Residue replacements in a nanobody against a PemK/MazF family toxin

The target was a bacterial PemK/MazF family toxin of a type II toxin-antitoxin system: MTSRSPSPPAPAPSCLPTSRRKPGPAPWVSTKARPGEVWFADLGLAAKNRPVLVLAVPNENDARSLVVVAPLTSQIRNLRGEVALGPLPWLPKLSAVNVQGLASFDPSYLARKMGQLDSRRLAAVKDALRDLLDL

The starting nanobody (VHH), numbered sequentially rather than by an antibody scheme, was: QVQLQESGGGLVQAGGSLRLSCAASAASFRFFDFGWYRQAPGKERAAAAAALVDGTSGAADSVKGRFTISRDNAKNTVYLQMNSLKPEDTAVYYCAAYDVRTLSANYWGQGTQVTVSS

Modelled complex:
């Protein structure tokens, strides 16, 4: 009757071999980003393209489908809310996470995975967020 | 706090090899992530290689396969082996250290010049 499953089986043998069987290019990139990953984001005209740290992703069934991120900056000023990352093999410039730039947007803006922070670095970013938000 | 001293730079012909050393003065060497960075005239400082405490290491795409980073915890020293050198590798090379216990402060050496002649 009503399906409680997230989606029907992908291909049905009796269905026509039409567009339903081959996913077309979406206007947004389907991403499987996870918290703690750093992605290069294509944010369009409103903001510079830059690496972002993914802090939260939507649940599979959420009606609002946004990722929560903090940008990286290579202009490290040791300001409140900057968390220096140190050397990482996948990071081309020495960078810090700027938690004051906390933002959310459509996951399709995440263009390319660059790498993943270890748990200690991610914890430091979360501590900086807690301090910023007075939690 | 750590003090870093690079050495091993110099003039080398294209196709040659050099090995840079970064000696650290800190007793806590094993808790530092290390990186080699380079700055060519008129350019921003860019990553060349990194070696982390957890054994993860790697080189930037532009030098992958030619540069290898290694660390010797017994000697408190980080190395950058540079092979098949090209004139575009000419730069000042800097060692950087990052304390994984505090997750703050990057420490820099004073740099060592590498010049690759054609």
């Amino acid at each position: 009757m009503t399906s409680r499953s997230p989606s029907p089986p992908a291909p049905a043998p009796s269905c026509l071999p039409t567009s339903r069987r081959k996913p077309g290019p979406a206007p947004w990139v389907s991403t499987k980003a996870r918290p703690g990953e750093v992605w290069f984001a294509d944010l369009g005209l409103a903001a510079k393209n830059r690496p972002v740290l993914v802090l939260a992703v939507p649940n599979e069934n959420d009606a609002r489908s946004l990722v929560v991120v903090a940008p990286l900056t290579s202009q490290i000023r040791n300001l409140r809310g900057e968390v220096a990352l140190g050397p990482l093999p996948w990071l081309p410039k020495l960078s810090a996470v700027n938690v004051q730039g906390l933002a959310s947007f459509d996951p399709s803006y995440l263009a390319r995975k660059m790498g993943q922070l270890d748990s200690r670095r991610l914890a430091a970013v979360k501590d900086a967020l807690r301090d910023l938000l007075d939690l | 706090q750590v003090q870093l001293q690079e050495s091993g730079g110099g003039l080398v012909q294209a196709g040659g090899s050099l090995r840079l050393s970064c000696a650290a003065s800190a007793a806590s060497f094993r808790f530092f992530d290390f990186g080699w960075y380079r700055q060519a005239p008129g350019k921003e400082r860019a990553a060349a290689a990194a070696a982390l405490v957890d054994g993860t290491s790697g080189a930037a795409d532009s030098v992958k396969g030619r540069f290898t980073i290694s660390r010797d915890n017994a000697k408190n020293t980080v190395y950058l082996q540079m092979n098949s050198l090209k004139p575009e590798d000419t730069a000042v090379y800097y060692c950087a250290a990052y304390d994984v216990r505090t997750l703050s402060a990057n420490y820099w050496g004073q740099g060592t010049q590498v010049t690759v002649s054609s």

Nothing was measured here, and every structure and outcome is a computed prediction.

The first trial made the replacement N106W in the binder's CDR3, and the predicted strength of binding fell. Asn106 had rested against target Leu94, and the tryptophan reached Gly86 and Pro87 as well. However, binder Glu44 lost its salt bridge to target Lys93, and binder Tyr98 stopped packing against target Ala84, which may have outweighed the gain. The starting design remained the baseline.

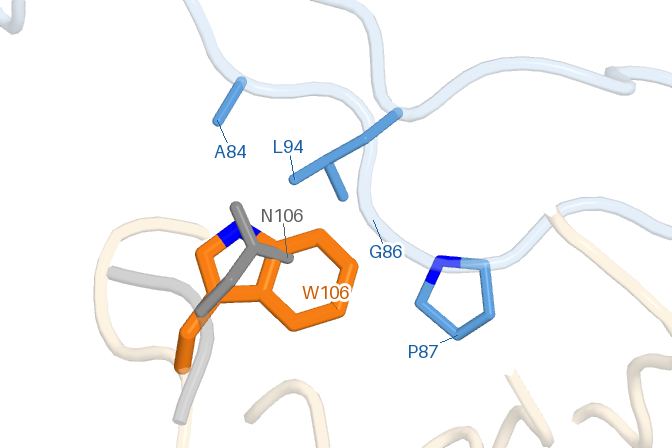
N106W is shown with the old side chain in gray, the new one in orange, and target Ala84, Gly86, Pro87 and Leu94 in blue. Dashes in these pictures mark polar contacts in a single prediction; the discussion ignores those that don't recur across predictions.

L52R in CDR2, together with R101H and L103S in CDR3, left the modelled hold far looser. Arg52 traded leucine's contact with target Pro89 for Leu88 and formed a salt bridge to Asp118, but sat near the like charge of Arg121. Ser103 gave up leucine's packing against target Arg120 and Ala124, while position 101 stayed marginal. Repulsion and lost packing were both plausible causes, but could not be separated.

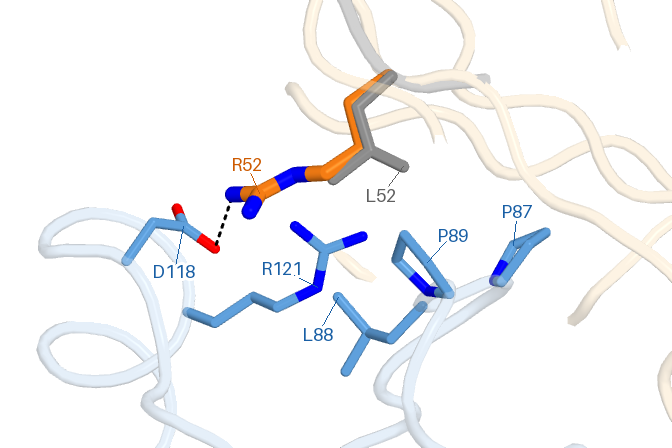
L52R is shown with target Pro87, Leu88, Pro89, Asp118 and Arg121.

Set against the baseline, F34L in CDR1 was predicted to bind about the same. Both side chains only grazed target Pro87, so there was probably little to gain or lose. Phe34 stayed.

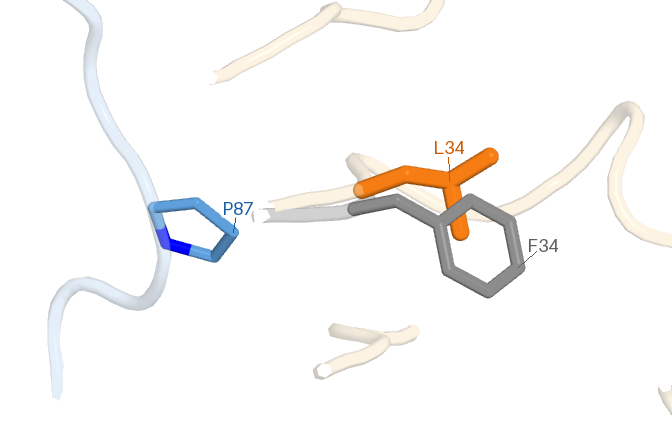
F34L is shown beside target Pro87.

For Y98Q in CDR3, the computed strength of binding held roughly steady. Tyr98 had covered target Ala84 through Pro87 and Arg121, with a hydrogen bond to the Ala84 backbone. Glutamine kept that bond and added others to the Gly86 backbone and Arg121, apparently making up in polar contacts what it lost in packing. It was not kept.

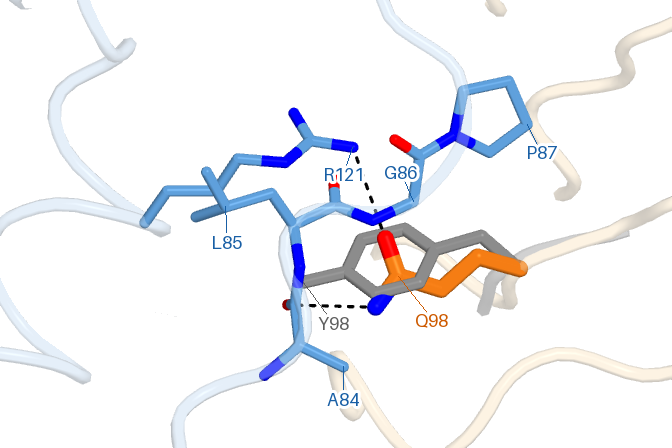
Y98Q is shown with target Ala84 through Pro87 and Arg121.

A50M in CDR2 tightened the predicted hold. Methionine met the same target residues as alanine, Pro87, Leu88 and Pro89, but its longer, flexible side chain presumably fitted this nonpolar loop more closely. Hydrogen bonds also appeared from the binder's Arg101 backbone to target Arg120, and from binder Asn106 to the target's Gly86 backbone. This became the baseline.

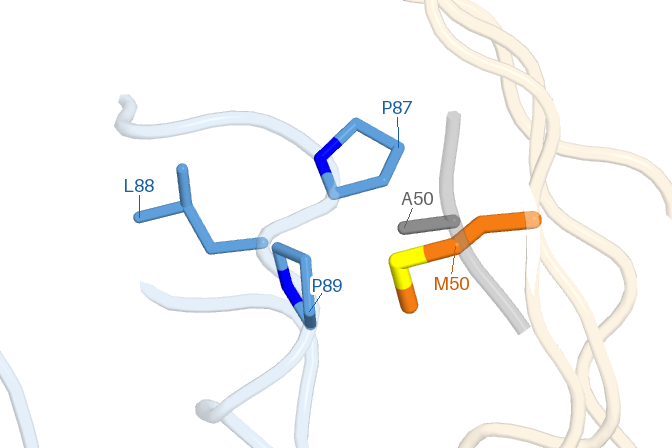
A50M is shown against target Pro87, Leu88 and Pro89.

Compared with that baseline, L103Y in CDR3 was expected to bind far more weakly. Leucine had leaned on target Arg120, and tyrosine added Arg121 and Ala124. Yet the backbones of binder Val100 and Arg101 lost their hydrogen bonds to target Arg120, suggesting that the ring displaced the loop, in this setting, without enough in return.

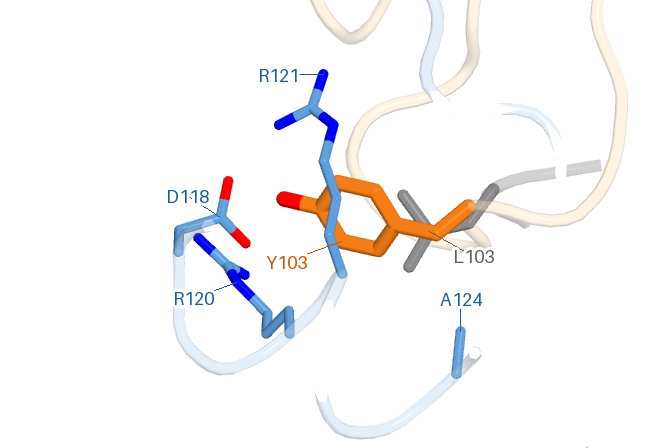
L103Y is shown among target Asp118, Arg120, Arg121 and Ala124.

With G35A in CDR1, predicted binding strength was essentially unchanged. The added methyl group turned a glancing approach to target Pro87 into real packing, but that seemed too small a gain to matter, and Gly35 stayed.

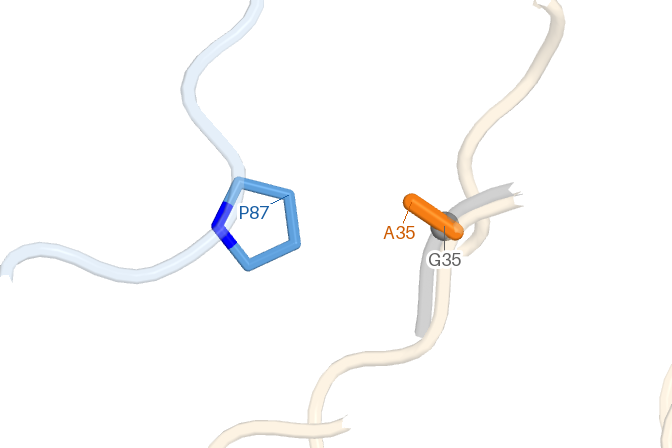
G35A is shown next to target Pro87.

L52M in CDR2 loosened the computed grip. Methionine kept leucine's contacts with target Pro87 and Pro89 and added Leu88, so the local packing did not explain the decline. The loss of the hydrogen bond between the binder's Arg101 backbone and target Arg120 may have contributed.

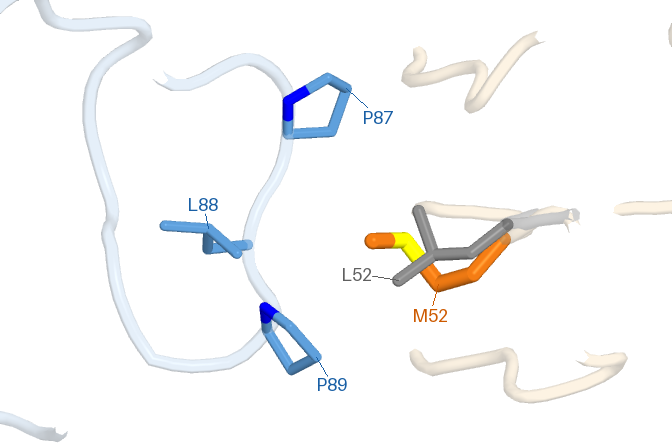
L52M is shown with target Pro87, Leu88 and Pro89.

The G58F variant, also in CDR2, was predicted to bind more tightly than the baseline. Glycine had made no lasting contact, whereas phenylalanine lay against target Pro89, and aromatic faces generally pair well with proline rings. Binder Leu52 let go of target Pro87, and binder Asn106 picked up target Ala84. Phe58 was carried forward with Met50.

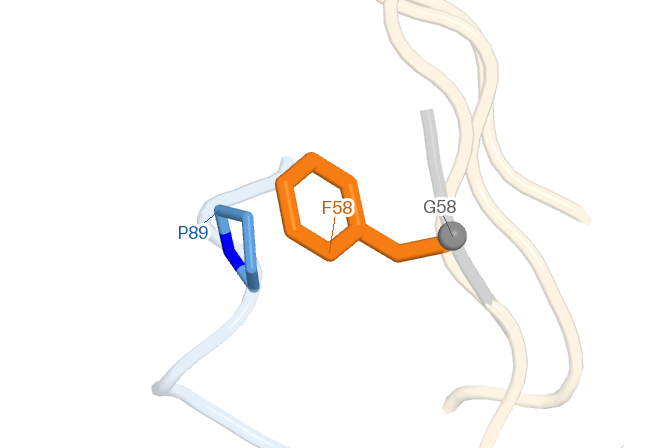
G58F is shown beside target Pro89.

For R101Y in CDR3, the modelled strength of binding dropped sharply. Either residue hydrogen-bonded to target Arg120 through its backbone, but farther along the loop binder Asn106 lost its packing against target Ile76 and Ala84 and its bond to the Ser95 backbone. Arg101 may therefore have mattered mainly for the shape of CDR3.

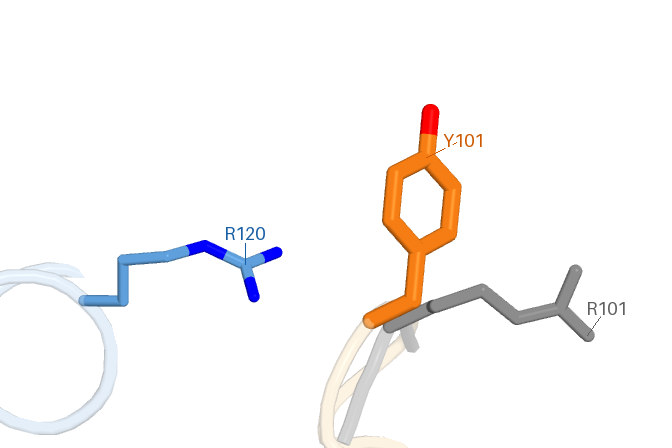
R101Y is shown with target Arg120.

Y98V, L103Y and N106W, made together in CDR3, left the predicted hold tighter. Val98 covered less than tyrosine had, keeping only its packing against target Ala84 and Gly86. Tyr103 spread from target Arg120 onto Ala84, Leu85, Arg121 and Ala124, and made a main-chain hydrogen bond with the Ala84 backbone. Trp106 lay across target Ile76, Ala84, Gly86, Pro87, Leu94 and Ser95, bonding to the Ser95 backbone and, through its own backbone, to Asn78. Binder Ala105 and Trp108 gained target Asn78 and Ile76, respectively, while binder Val100 and Arg101 lost their bonds to target Arg120.

L103Y and N106W had each been harmful alone on earlier baselines. One reading is that the smaller residue at 98 made room for both rings, although no trial isolated that effect. All three replacements entered the baseline.

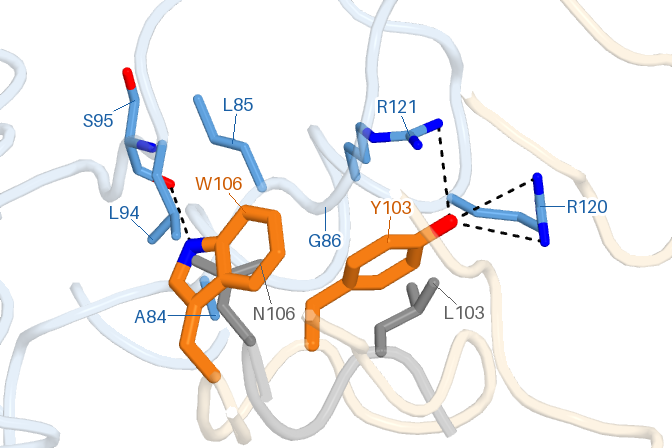
N106W and L103Y are shown with target Ala84, Leu85, Gly86, Leu94, Ser95, Arg120 and Arg121.

Against this baseline, W106Q was predicted to bind far more weakly. Glutamine retained target Ile76, Leu94 and the bond to Asn78, but lost Ala84, Gly86, Pro87 and Ser95. Binder Trp108 also left target Ile76, and binder Glu44 lost a hydrogen bond to target Ser74. A slender polar side chain apparently could not span these loops as the indole had.

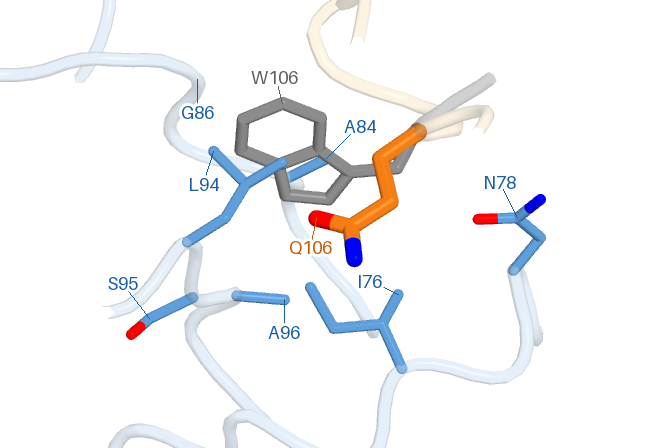
W106Q is shown with target Ile76, Asn78, Ala84, Gly86, Leu94 and Ser95.

For the combination of F58G in CDR2 with A105P and W106P in CDR3, computed binding strength fell steeply. Gly58 gave up target Pro89, Pro105 still met target Asn78, and Pro106 kept only target Ile76 and Leu94, with none of tryptophan's hydrogen bonds. The binder also shifted on the target. Lost aromatic surface and a stiffened loop could both have contributed.

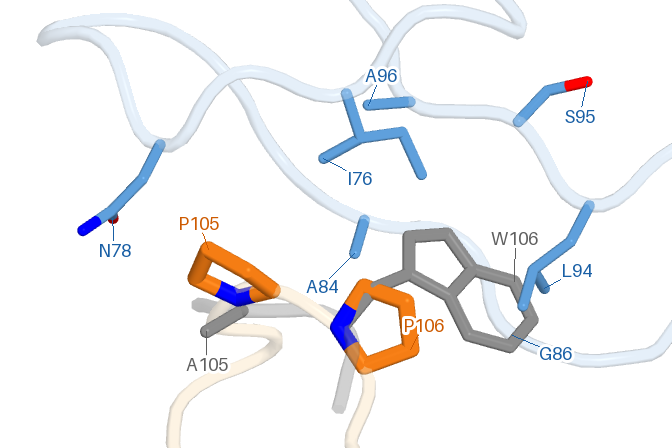
W106P and A105P are shown with target Ile76, Asn78, Ala84, Gly86, Leu94 and Ser95.

V98F in CDR3 left the expected hold far looser. Valine had sat against target Ala84 and Gly86, but this variant could not be placed reliably, so there were no new contacts to read. Since tyrosine had been accommodated here earlier, crowding with the newer Tyr103 and Trp106 was a reasonable guess.

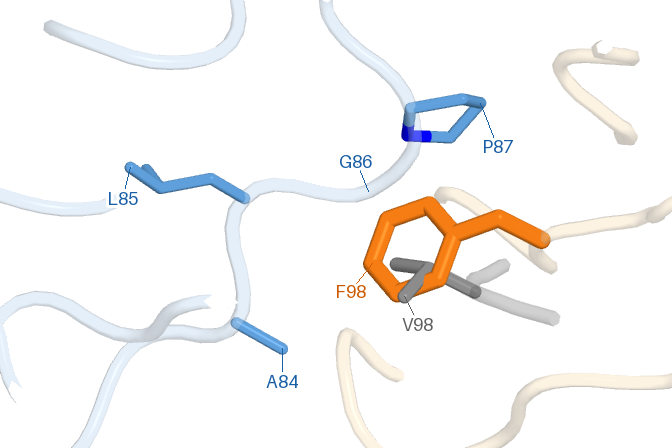
V98F is shown with target Ala84, Leu85, Gly86 and Pro87.

The L52I variant in CDR2 and the baseline were predicted to bind about equally. By now leucine only brushed target Pro87, and isoleucine made no persistent contact. Binder Asp33 lost target Pro87 and its salt bridge to Arg121, perhaps offset by binder Ala48 and Ala51 engaging target Pro92 and Pro87, respectively. Leu52 stayed.

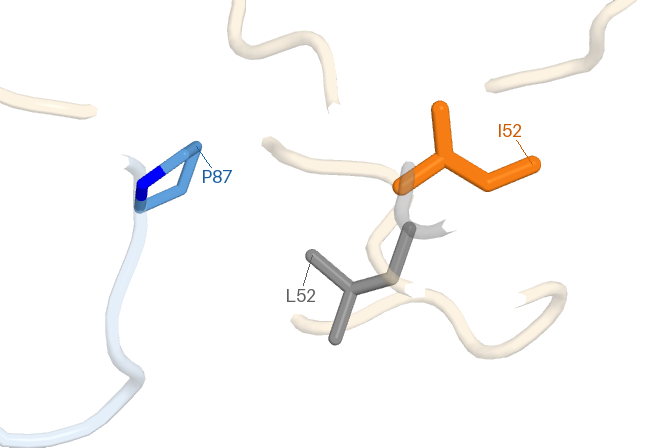
L52I is shown near target Pro87.

With W106P alone, the predicted strength of binding shrank greatly. Packing again narrowed to target Ile76 and Leu94, the bonds to Asn78 and Ser95 vanished, and the binder moved. Proline offers neither a broad aromatic face nor an NH donor, which probably explained the loss. This replacement was thus damaging even without F58G and A105P.

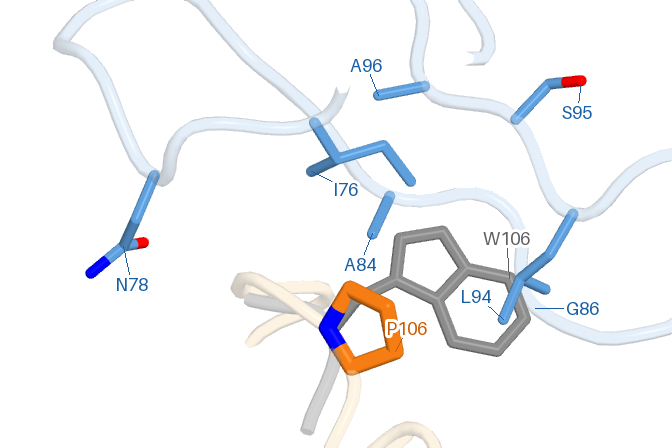
W106P is shown with target Ile76, Asn78, Ala84, Gly86, Leu94 and Ser95.

V98M made the modelled grip much looser. Valine's fit against target Ala84 and Gly86 gave way to a complex too uncertain to interpret. As with phenylalanine, this suggested that position 98 had little spare room once Tyr103 and Trp106 were present, even for a flexible side chain.

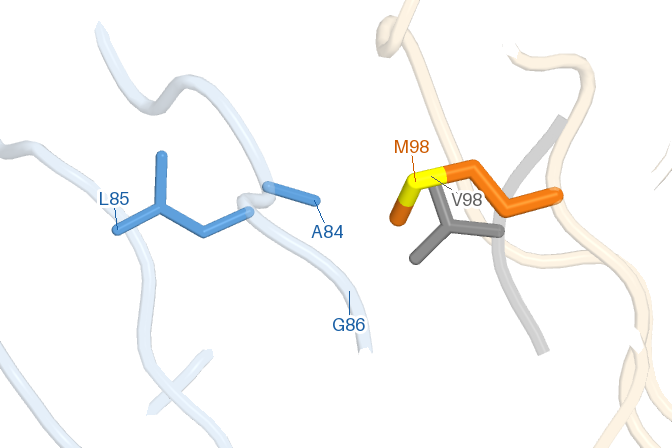
V98M is shown with target Ala84, Leu85 and Gly86.

A variant carrying F34A in CDR1, M50W in CDR2 and Y103D in CDR3 was predicted to bind far more weakly than the baseline. No dependable arrangement of the complex emerged. Phe34 had scarcely reached the target, but tryptophan may have been too bulky against target Pro87 through Pro89, and aspartate removed a widely packed ring. The blame could not be assigned to any one of them.

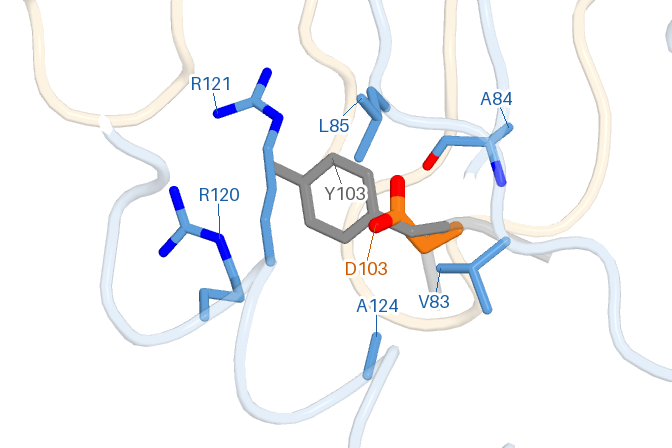
Y103D is shown with target Val83, Ala84, Leu85, Arg120, Arg121 and Ala124.

The best design overall carried A50M, G58F, Y98V, L103Y and N106W. Its interface was modelled with confidence, and it was predicted to bind far better than the start: QVQLQESGGGLVQAGGSLRLSCAASAASFRFFDFGWYRQAPGKERAAAAMALVDGTSFAADSVKGRFTISRDNAKNTVYLQMNSLKPEDTAVYYCAAVDVRTYSAWYWGQGTQVTVSS

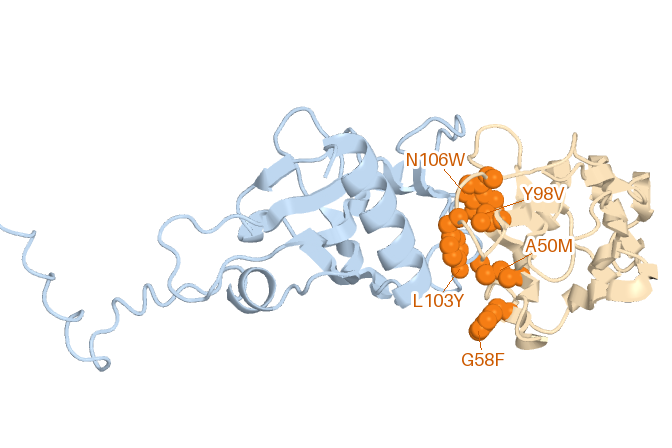
The final complex is shown with the target in pale blue, the binder in pale orange, and the side chains that differ from the start as orange spheres.

Taken together, the predictions favored nonpolar coverage of the target's loops, secured by hydrogen bonds to their backbone. In CDR2, that meant methionine at 50 against target Pro87 through Pro89 and an aromatic ring at 58 on Pro89. In CDR3, it meant a matched set: a compact valine at 98, tyrosine at 103 between target Ala84 and the helix bearing Arg120, and tryptophan at 106 spanning target Ile76, Gly86 and Leu94. The binder's framework supported these, with Tyr37 and Trp108 on target Leu94, Glu44 paired with target Lys93, and Ala47 bonded to target Pro92.

The predictions disfavored phenylalanine or methionine at 98 within that set, glutamine or proline at 106, tyrosine at 101, methionine at 52, and adding Tyr103 or Trp106 singly while Tyr98 remained. Modest changes at 34 and 35, or isoleucine at 52, made little difference. Extra contacts at one position were no guarantee of better predicted binding, since they often came at the expense of contacts elsewhere.